Side-chain changes in a minibinder for a YbjN domain-containing protein

The starting design is a 79-residue minibinder that rests its first and third helices against the target, a YbjN domain-containing protein from Pimelobacter.

Target sequence: MTGPADVVRDWLQANEIEFDQTDESVFSFSLPGEKKLQTPVRLDLGPHALGVHAFVCRRPDEEFERVYRWLLERNMKMYAVAFGIDHHGDIYLDARLPLSSVTPDDLDRLLGSVLTYADDAFNTILELGFESSIRKEWAWRIDRGESTANLEAFRGWLEADQQD

Starting design: DREEELRKRARFYFRRIFPDYDDEDFDYFFDILEDLKDDLSEEESADLLFLFELKVLQQGDVDLEDFKRFAEEFYKKVR

In silico complex, binder last:
Amino acid sequence: MTGPADVVRDWLQANEIEFDQTDESVFSFSLPGEKKLQTPVRLDLGPHALGVHAFVCRRPDEEFERVYRWLLERNMKMYAVAFGIDHHGDIYLDARLPLSSVTPDDLDRLLGSVLTYADDAFNTILELGFESSIRKEWAWRIDRGESTANLEAFRGWLEADQQD
Amino acid sequence: DREEELRKRARFYFRRIFPDYDDEDFDYFFDILEDLKDDLSEEESADLLFLFELKVLQQGDVDLEDFKRFAEEFYKKVR
Repeated sequence: MTGPADVVRDWLQANEIEFDQTDESVFSFSLPGEKKLQTPVRLDLGPHALGVHAFVCRRPDEEFERVYRWLLERNMKMYAVAFGIDHHGDIYLDARLPLSSVTPDDLDRLLGSVLTYADDAFNTILELGFESSIRKEWAWRIDRGESTANLEAFRGWLEADQQD
Repeated sequence: DREEELRKRARFYFRRIFPDYDDEDFDYFFDILEDLKDDLSEEESADLLFLFELKVLQQGDVDLEDFKRFAEEFYKKVR
């Protein structure tokens, strides 16, 4: 008989995702993205549900209200998962899937959504909540004649504000 | 003068990445950079620091051995 743990393991293997298990009920792995290159995920099999906990970004440096408000507004447009914060302010995507719903199709849809939402949000979180540090690195590179290629994702808003 | 500027830049990122670590831990962090500075350009050292910051922002908890491994992998990629 195929239990929930077997469904999770089969999904990971079918998608060629390497994973670790610290015990039979916990799976740890990373999902590869385009903008957020790695999204760490932990799955916890509980007595009633599969818990999904995906790390999105460390606590912002600044503009906490703007960042967290943006996340709350995105939650209203998302299915099955939600952005949340822990007691340190680190940003996660969280979901719970009833054990009866731990099926190949539902798991695939849920984890695909986690990856998509994390990947889509990452650069916006950085622009809103890490602006000062990104601008400091940009200034260092301009002042020292260094390449800005590694800041390409932020060039649009970095250059637009300079003209204001 | 070059070493002083690298130290300032390294401390900026160290405080962000390891806010609860002390000056002895910073010395270890900086020693990793010092071991590579003659083999890396100033721009490559800046890339190493910035790219490690980005990795930490998206992956969460790290320690000094994670930085050492990242630096070694970075060196292999640029050489």

On the binder's first helix, R9 and Y13 meet target E137, while F12 lies against target W140. The third helix runs from target R144 and R141, past L151 and F130, to a strand carrying Q38 and P40. Every structure and binding outcome here comes from computation, not experiment. Each trial alters binder positions in the current lead, the best design so far, and is compared with it.

1. Binder F50 rests against target E137, N150 and L151. Which way does predicted affinity move with F to W at position 50? Upward, and this variant becomes the current lead. Tryptophan keeps those contacts and adds a hydrogen bond to the backbone of target N150. Its larger ring and its NH donor, which phenylalanine lacks, probably explain the gain.

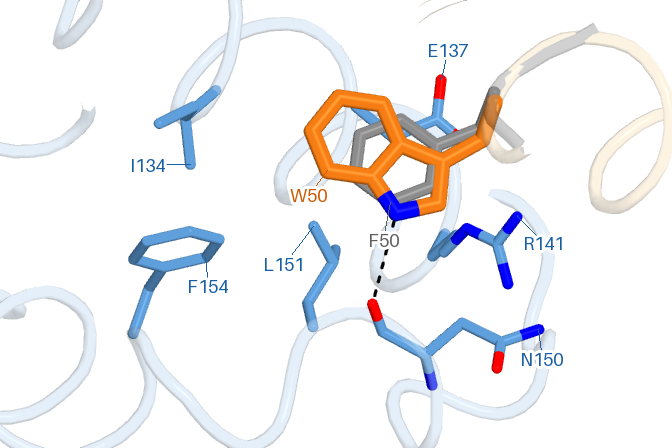
F to W at position 50, with the old side chain gray, the new one orange, and target residues including E137, N150 and L151 blue. The close-ups each come from a single predicted structure, whose polar contacts are dashed; some don't hold up in repeat predictions, and the text doesn't count them.

2. Binder Y13 hydrogen-bonds to target E137, E43 meets target E146 and S147, and Q58 contacts target K36, L37, Q38 and F122. Is a variant with Y to R at position 13, E to R at position 43 and Q to M at position 58 expected to keep, gain or lose binding? It is likely to lose a great deal. No reliable placement emerges, so contacts cannot show which change is responsible.

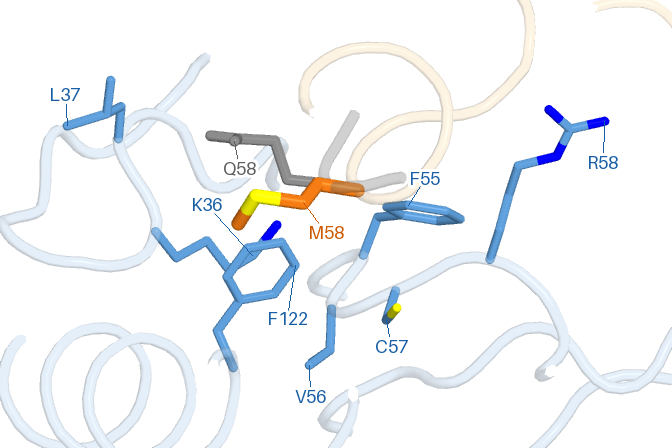
Q to M at position 58, overlaid on the earlier pose near target K36, L37 and F122.

3. Binder F12 lies against target S133, K136 and W140, R16 meets target D61 and S133, and the I17 backbone bonds to target R58. Do F to L at position 12, R to K at position 16 and I to V at position 17 make the modelled association less stable? Yes, far less stable. The binder's position becomes uncertain. Each change looks mild, but three smaller side chains may together give up too much contact.

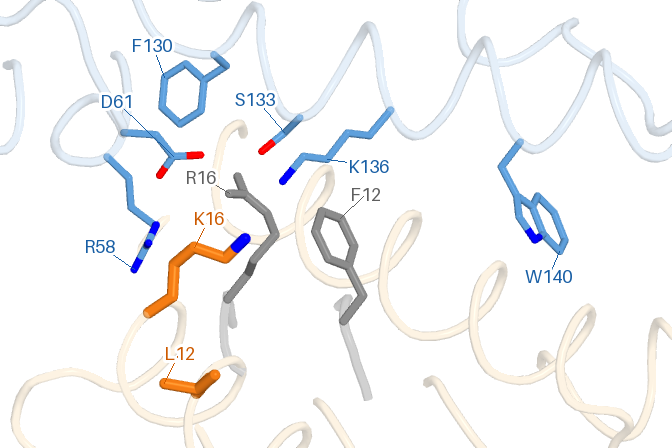
R to K at position 16 and F to L at position 12, near target D61, S133 and W140.

4. Binder R9 forms salt bridges with target E137 and E146 and leans on W140. Will M in place of R at position 9 let the binder engage more strongly in the prediction? No, much less strongly. The complex has no dependable arrangement, plausibly because neutral methionine cannot pair with either glutamate.

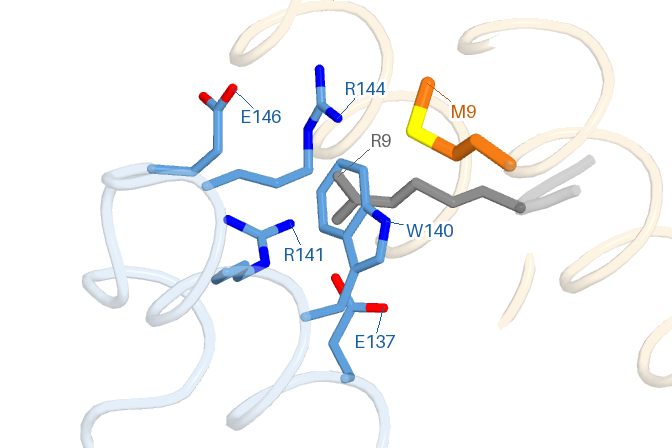
R to M at position 9, near target E137, W140 and E146.

5. Binder R9 and Y13 both bond to target E137, while L51 only grazes target N150. Where does predicted affinity go with R to N at position 9, Y to F at position 13 and L to F at position 51? Sharply downward. The binder cannot be placed with confidence. Removing both the charge and the hydroxyl facing target E137 is a possible cause, though no change is isolated.

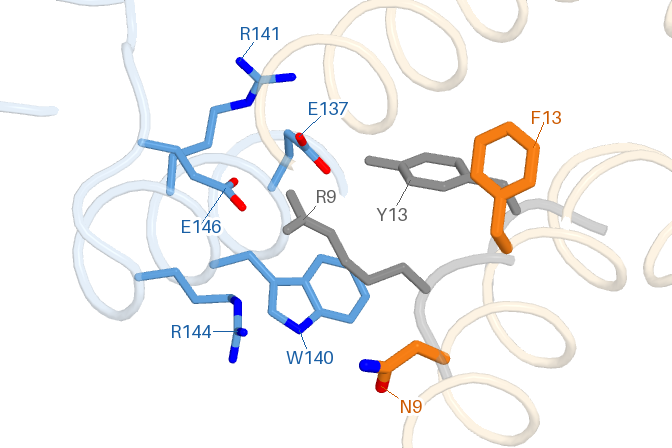
R to N at position 9 and Y to F at position 13, overlaid on the earlier pose near target E137, W140 and E146.

6. Binder K8 has no lasting contact with the target. Should we expect K to E at position 8 to keep, gain or lose binding? It is likely to keep it, and the change is not carried forward. Glutamate finds no steady partner either, which probably explains why reversing the charge matters so little.

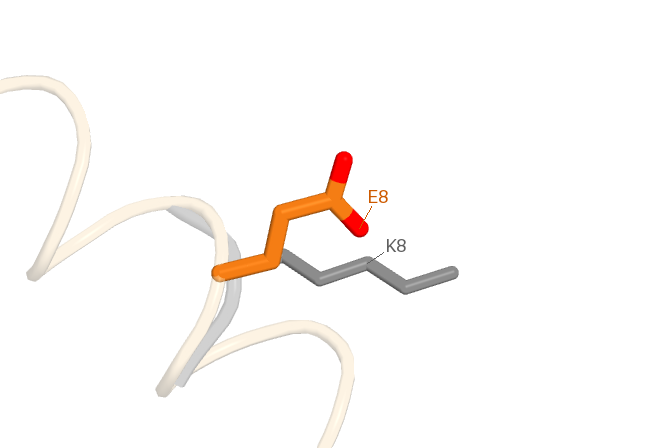
K to E at position 8, with no target residue near enough to draw.

7. Binder R9 and F12 both touch target W140, and the A46 backbone bonds to target R141. Do R to H at position 9, F to H at position 12 and A to M at position 46 destabilize the computed complex? Yes, greatly. H9 hydrogen-bonds to target E137 and W140, and M46 lies against target W140 and R141, but H12 makes only faint contact. The additions apparently cannot replace the arginine's salt bridges and the phenylalanine's packing.

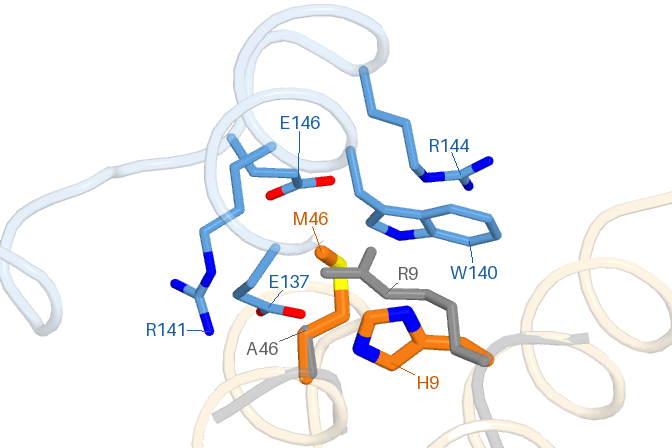
R to H at position 9 and A to M at position 46, near target E137, W140 and R141.

8. Binder R16 forms a salt bridge with target D61 and touches S133. Will R to H at position 16 strengthen predicted engagement? No, it weakens it. Histidine only brushes target R58, D61 and S133, suggesting that this shorter, mostly neutral side chain lacks the reach to hold them.

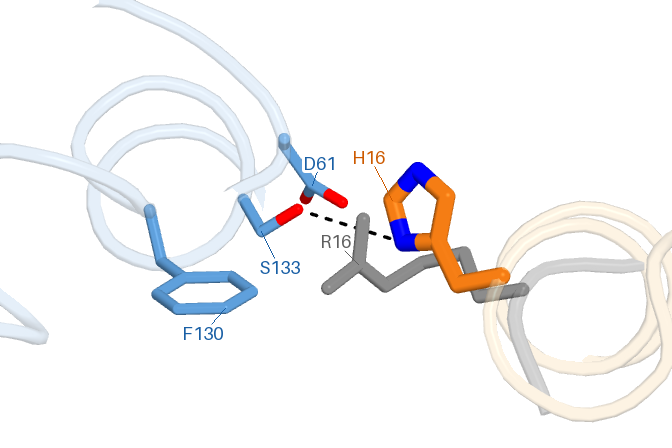
R to H at position 16, near target D61, F130 and S133.

9. Binder D47 makes a salt bridge with target R141 and a hydrogen bond to N150. Which way does computed affinity move with D to L at position 47? Steeply downward. Leucine lies against target E137 and W140 instead, and binder E5 loses touch with target R144. Nonpolar contact seems a poor substitute for the aspartate's polar bonds.

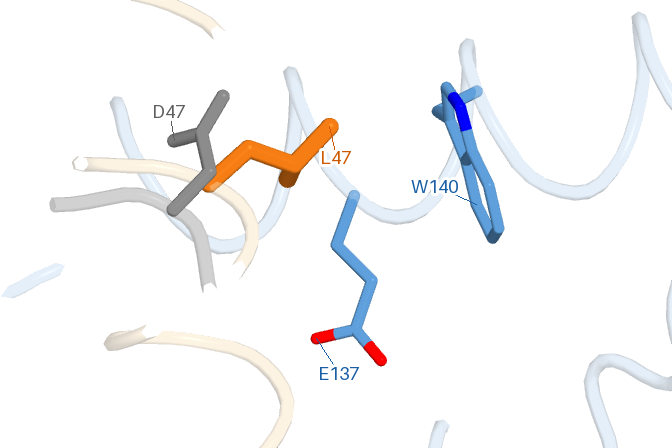
D to L at position 47, with the old binder overlaid on the new pose near target E137 and W140.

10. Binder R16 meets target D61 and S133, I17 bonds to target R58, and E43 touches target E146 and S147. With R to K at position 16, I to F at position 17 and E to D at position 43, is the binder expected to keep, gain or lose binding? It is likely to lose binding. The salt bridge and backbone bonds survive, but packing against target S133 and S147 fades, as does that of binder L57 against target R58. A looser fit may be the combined cost.

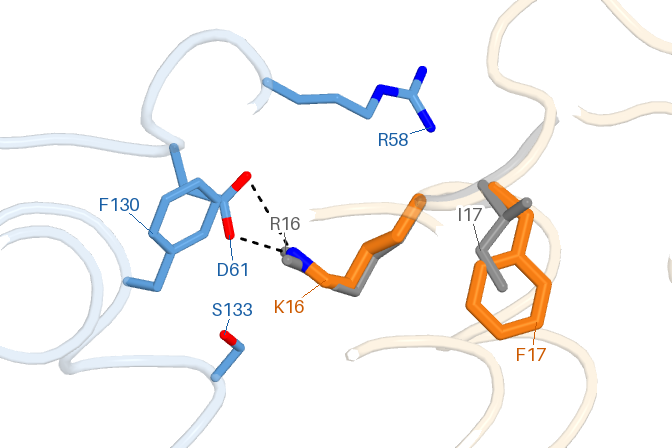
R to K at position 16 and I to F at position 17, near target R58, D61 and S133.

11. Binder R9 and Y13 hold target E137, and R16 pairs with target D61. Do R to H at position 9, Y to I at position 13 and R to S at position 16 make the predicted association less stable? Yes, by a wide margin. H9 and S16 offer hydrogen bonds where there were salt bridges, I13 scarcely reaches target E137, and binder F12 leaves target W140. The first helix probably loses much of its grip on the acidic residues.

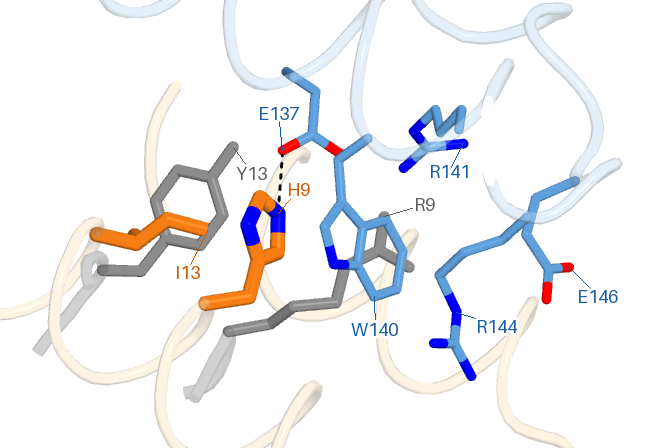
R to H at position 9 and Y to I at position 13, near target E137, W140 and E146.

12. Binder R9 and Y13 share target E137, and A46 bonds to target R141. Will R to M at position 9, Y to E at position 13 and A to R at position 46 let the modelled binder engage more strongly? No, far less strongly. The binder shifts, with R46 against target E137 and W140 and M9 left without a steady partner. Binder E13 sits near target E137, where like charges may repel.

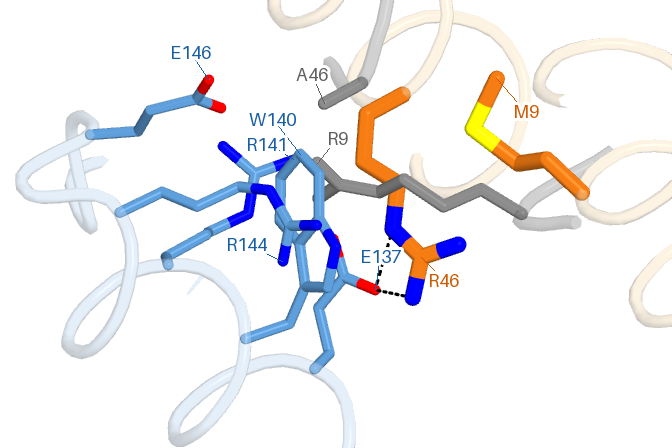
R to M at position 9 and A to R at position 46, near target E137, W140 and R141.

13. Binder Q58 makes backbone-mediated hydrogen bonds with target K36, L37 and Q38 and touches F122. Where does predicted affinity move with Q to E at position 58? Nowhere much, so the current lead keeps glutamine. Glutamate preserves those contacts, probably because its shape is so similar.

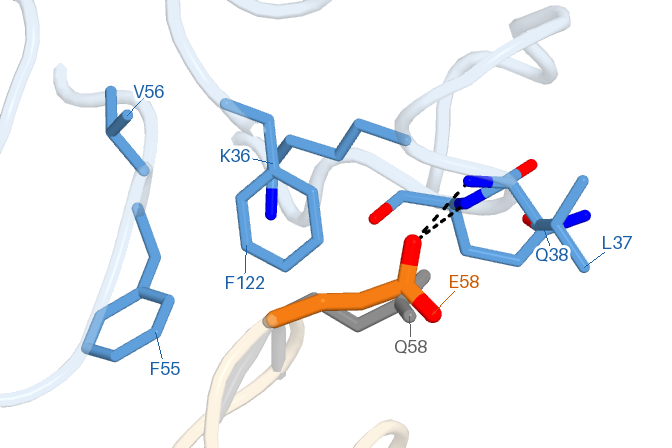
Q to E at position 58, near target K36, L37, Q38 and F122.

14. Binder I17 bonds to target R58, E42 pairs with target R144, and the loop residue G60 skims target F55. Are I to L at position 17, E to Q at position 42 and G to A at position 60 expected to preserve, raise or lower binding? They are likely to lower it greatly. No trustworthy pose is available to explain why, though a missing salt bridge or a less flexible loop could contribute.

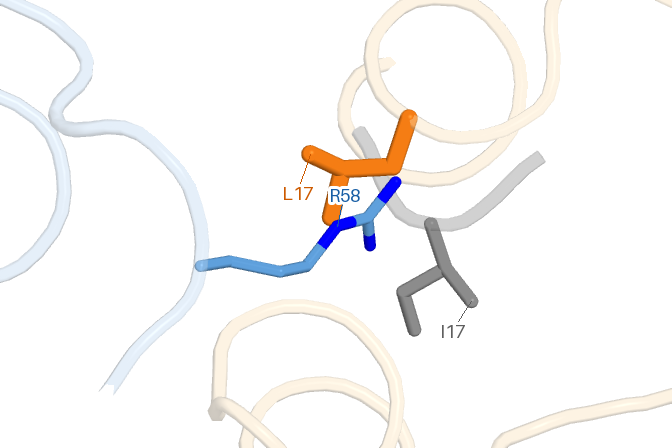
I to L at position 17, overlaid on the earlier pose beside target R58.

15. Binder E53 has no steady target partner, L54 lightly touches target F122 and L126, and Q59 rests on target Q38 and P40. Do E to W at position 53, L to I at position 54 and Q to E at position 59 make the computed association less stable? No, it becomes more stable, and all three enter the current lead. W53 settles against target F130, S133 and I134, while I54 and E59 keep their predecessors' contacts. Binder W50 also gains target I134 and F154, although R16 loses its salt bridge to target D61. Better cover of nonpolar surface plausibly helps, but no change is tested alone.

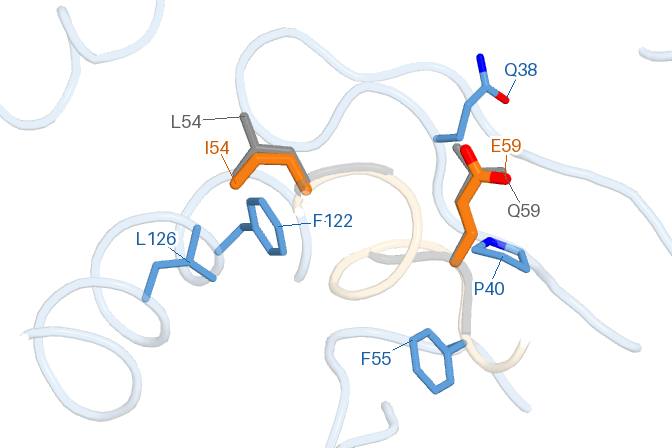
Q to E at position 59 and L to I at position 54, near target Q38, P40, F122 and L126.

16. Binder E42 pairs with target R144, W53 covers target F130, S133 and I134, and V56 touches target R58. Will E to D at position 42, W to R at position 53 and V to A at position 56 give stronger predicted engagement? No, weaker. R53 forms a salt bridge with target D61, but D42 loses target R144 and A56 hardly reaches target R58. The new pairing apparently cannot offset these losses and the missing ring.

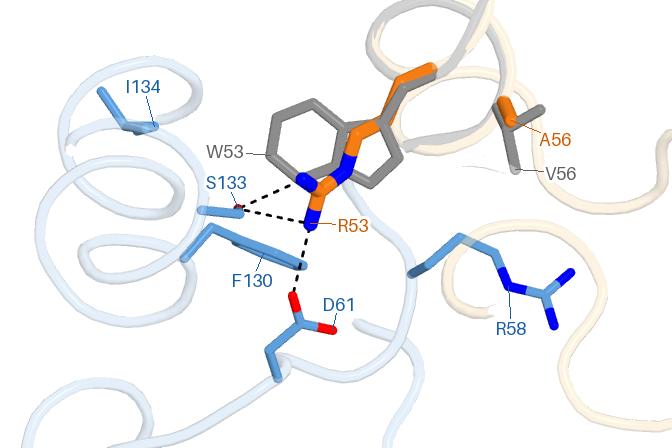
W to R at position 53 and V to A at position 56, near target R58, D61, F130 and I134.

The best design overall comes from trial 15. It carries W50, W53, I54 and E59, has a confidently modelled interface, and is predicted to bind better than the starting design.

Final design: DREEELRKRARFYFRRIFPDYDDEDFDYFFDILEDLKDDLSEEESADLLWLFWIKVLQEGDVDLEDFKRFAEEFYKKVR

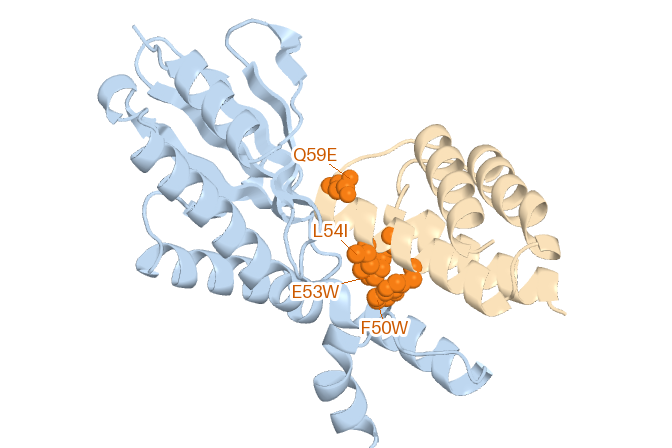
The whole final complex, with the target pale blue, the binder pale orange and side chains that differ from the start as orange spheres.

On the binder's first helix, the predictions favor arginine at position 9, facing target E137 and E146. Every variant replacing it fares far worse. They also favor arginine over histidine at position 16, although its salt bridge to target D61 appears dispensable. Binder F12 and Y13 seem worth keeping, but are only changed in combinations.

On the third helix, they favor an acidic side chain at position 47 for target R141, and tryptophan at position 50 for the surface around target N150 and L151. Grouped changes give weaker support to a large aromatic at position 53, beside target F130 and I134, and to glutamate at position 42, opposite target R144. Binder L57 and Q58 hold the far end of this helix through backbone bonds and packing, and positions 8 and 58 tolerate glutamate. The predictions discourage neutralizing binder R9 or D47, and shrinking several contacting side chains at once.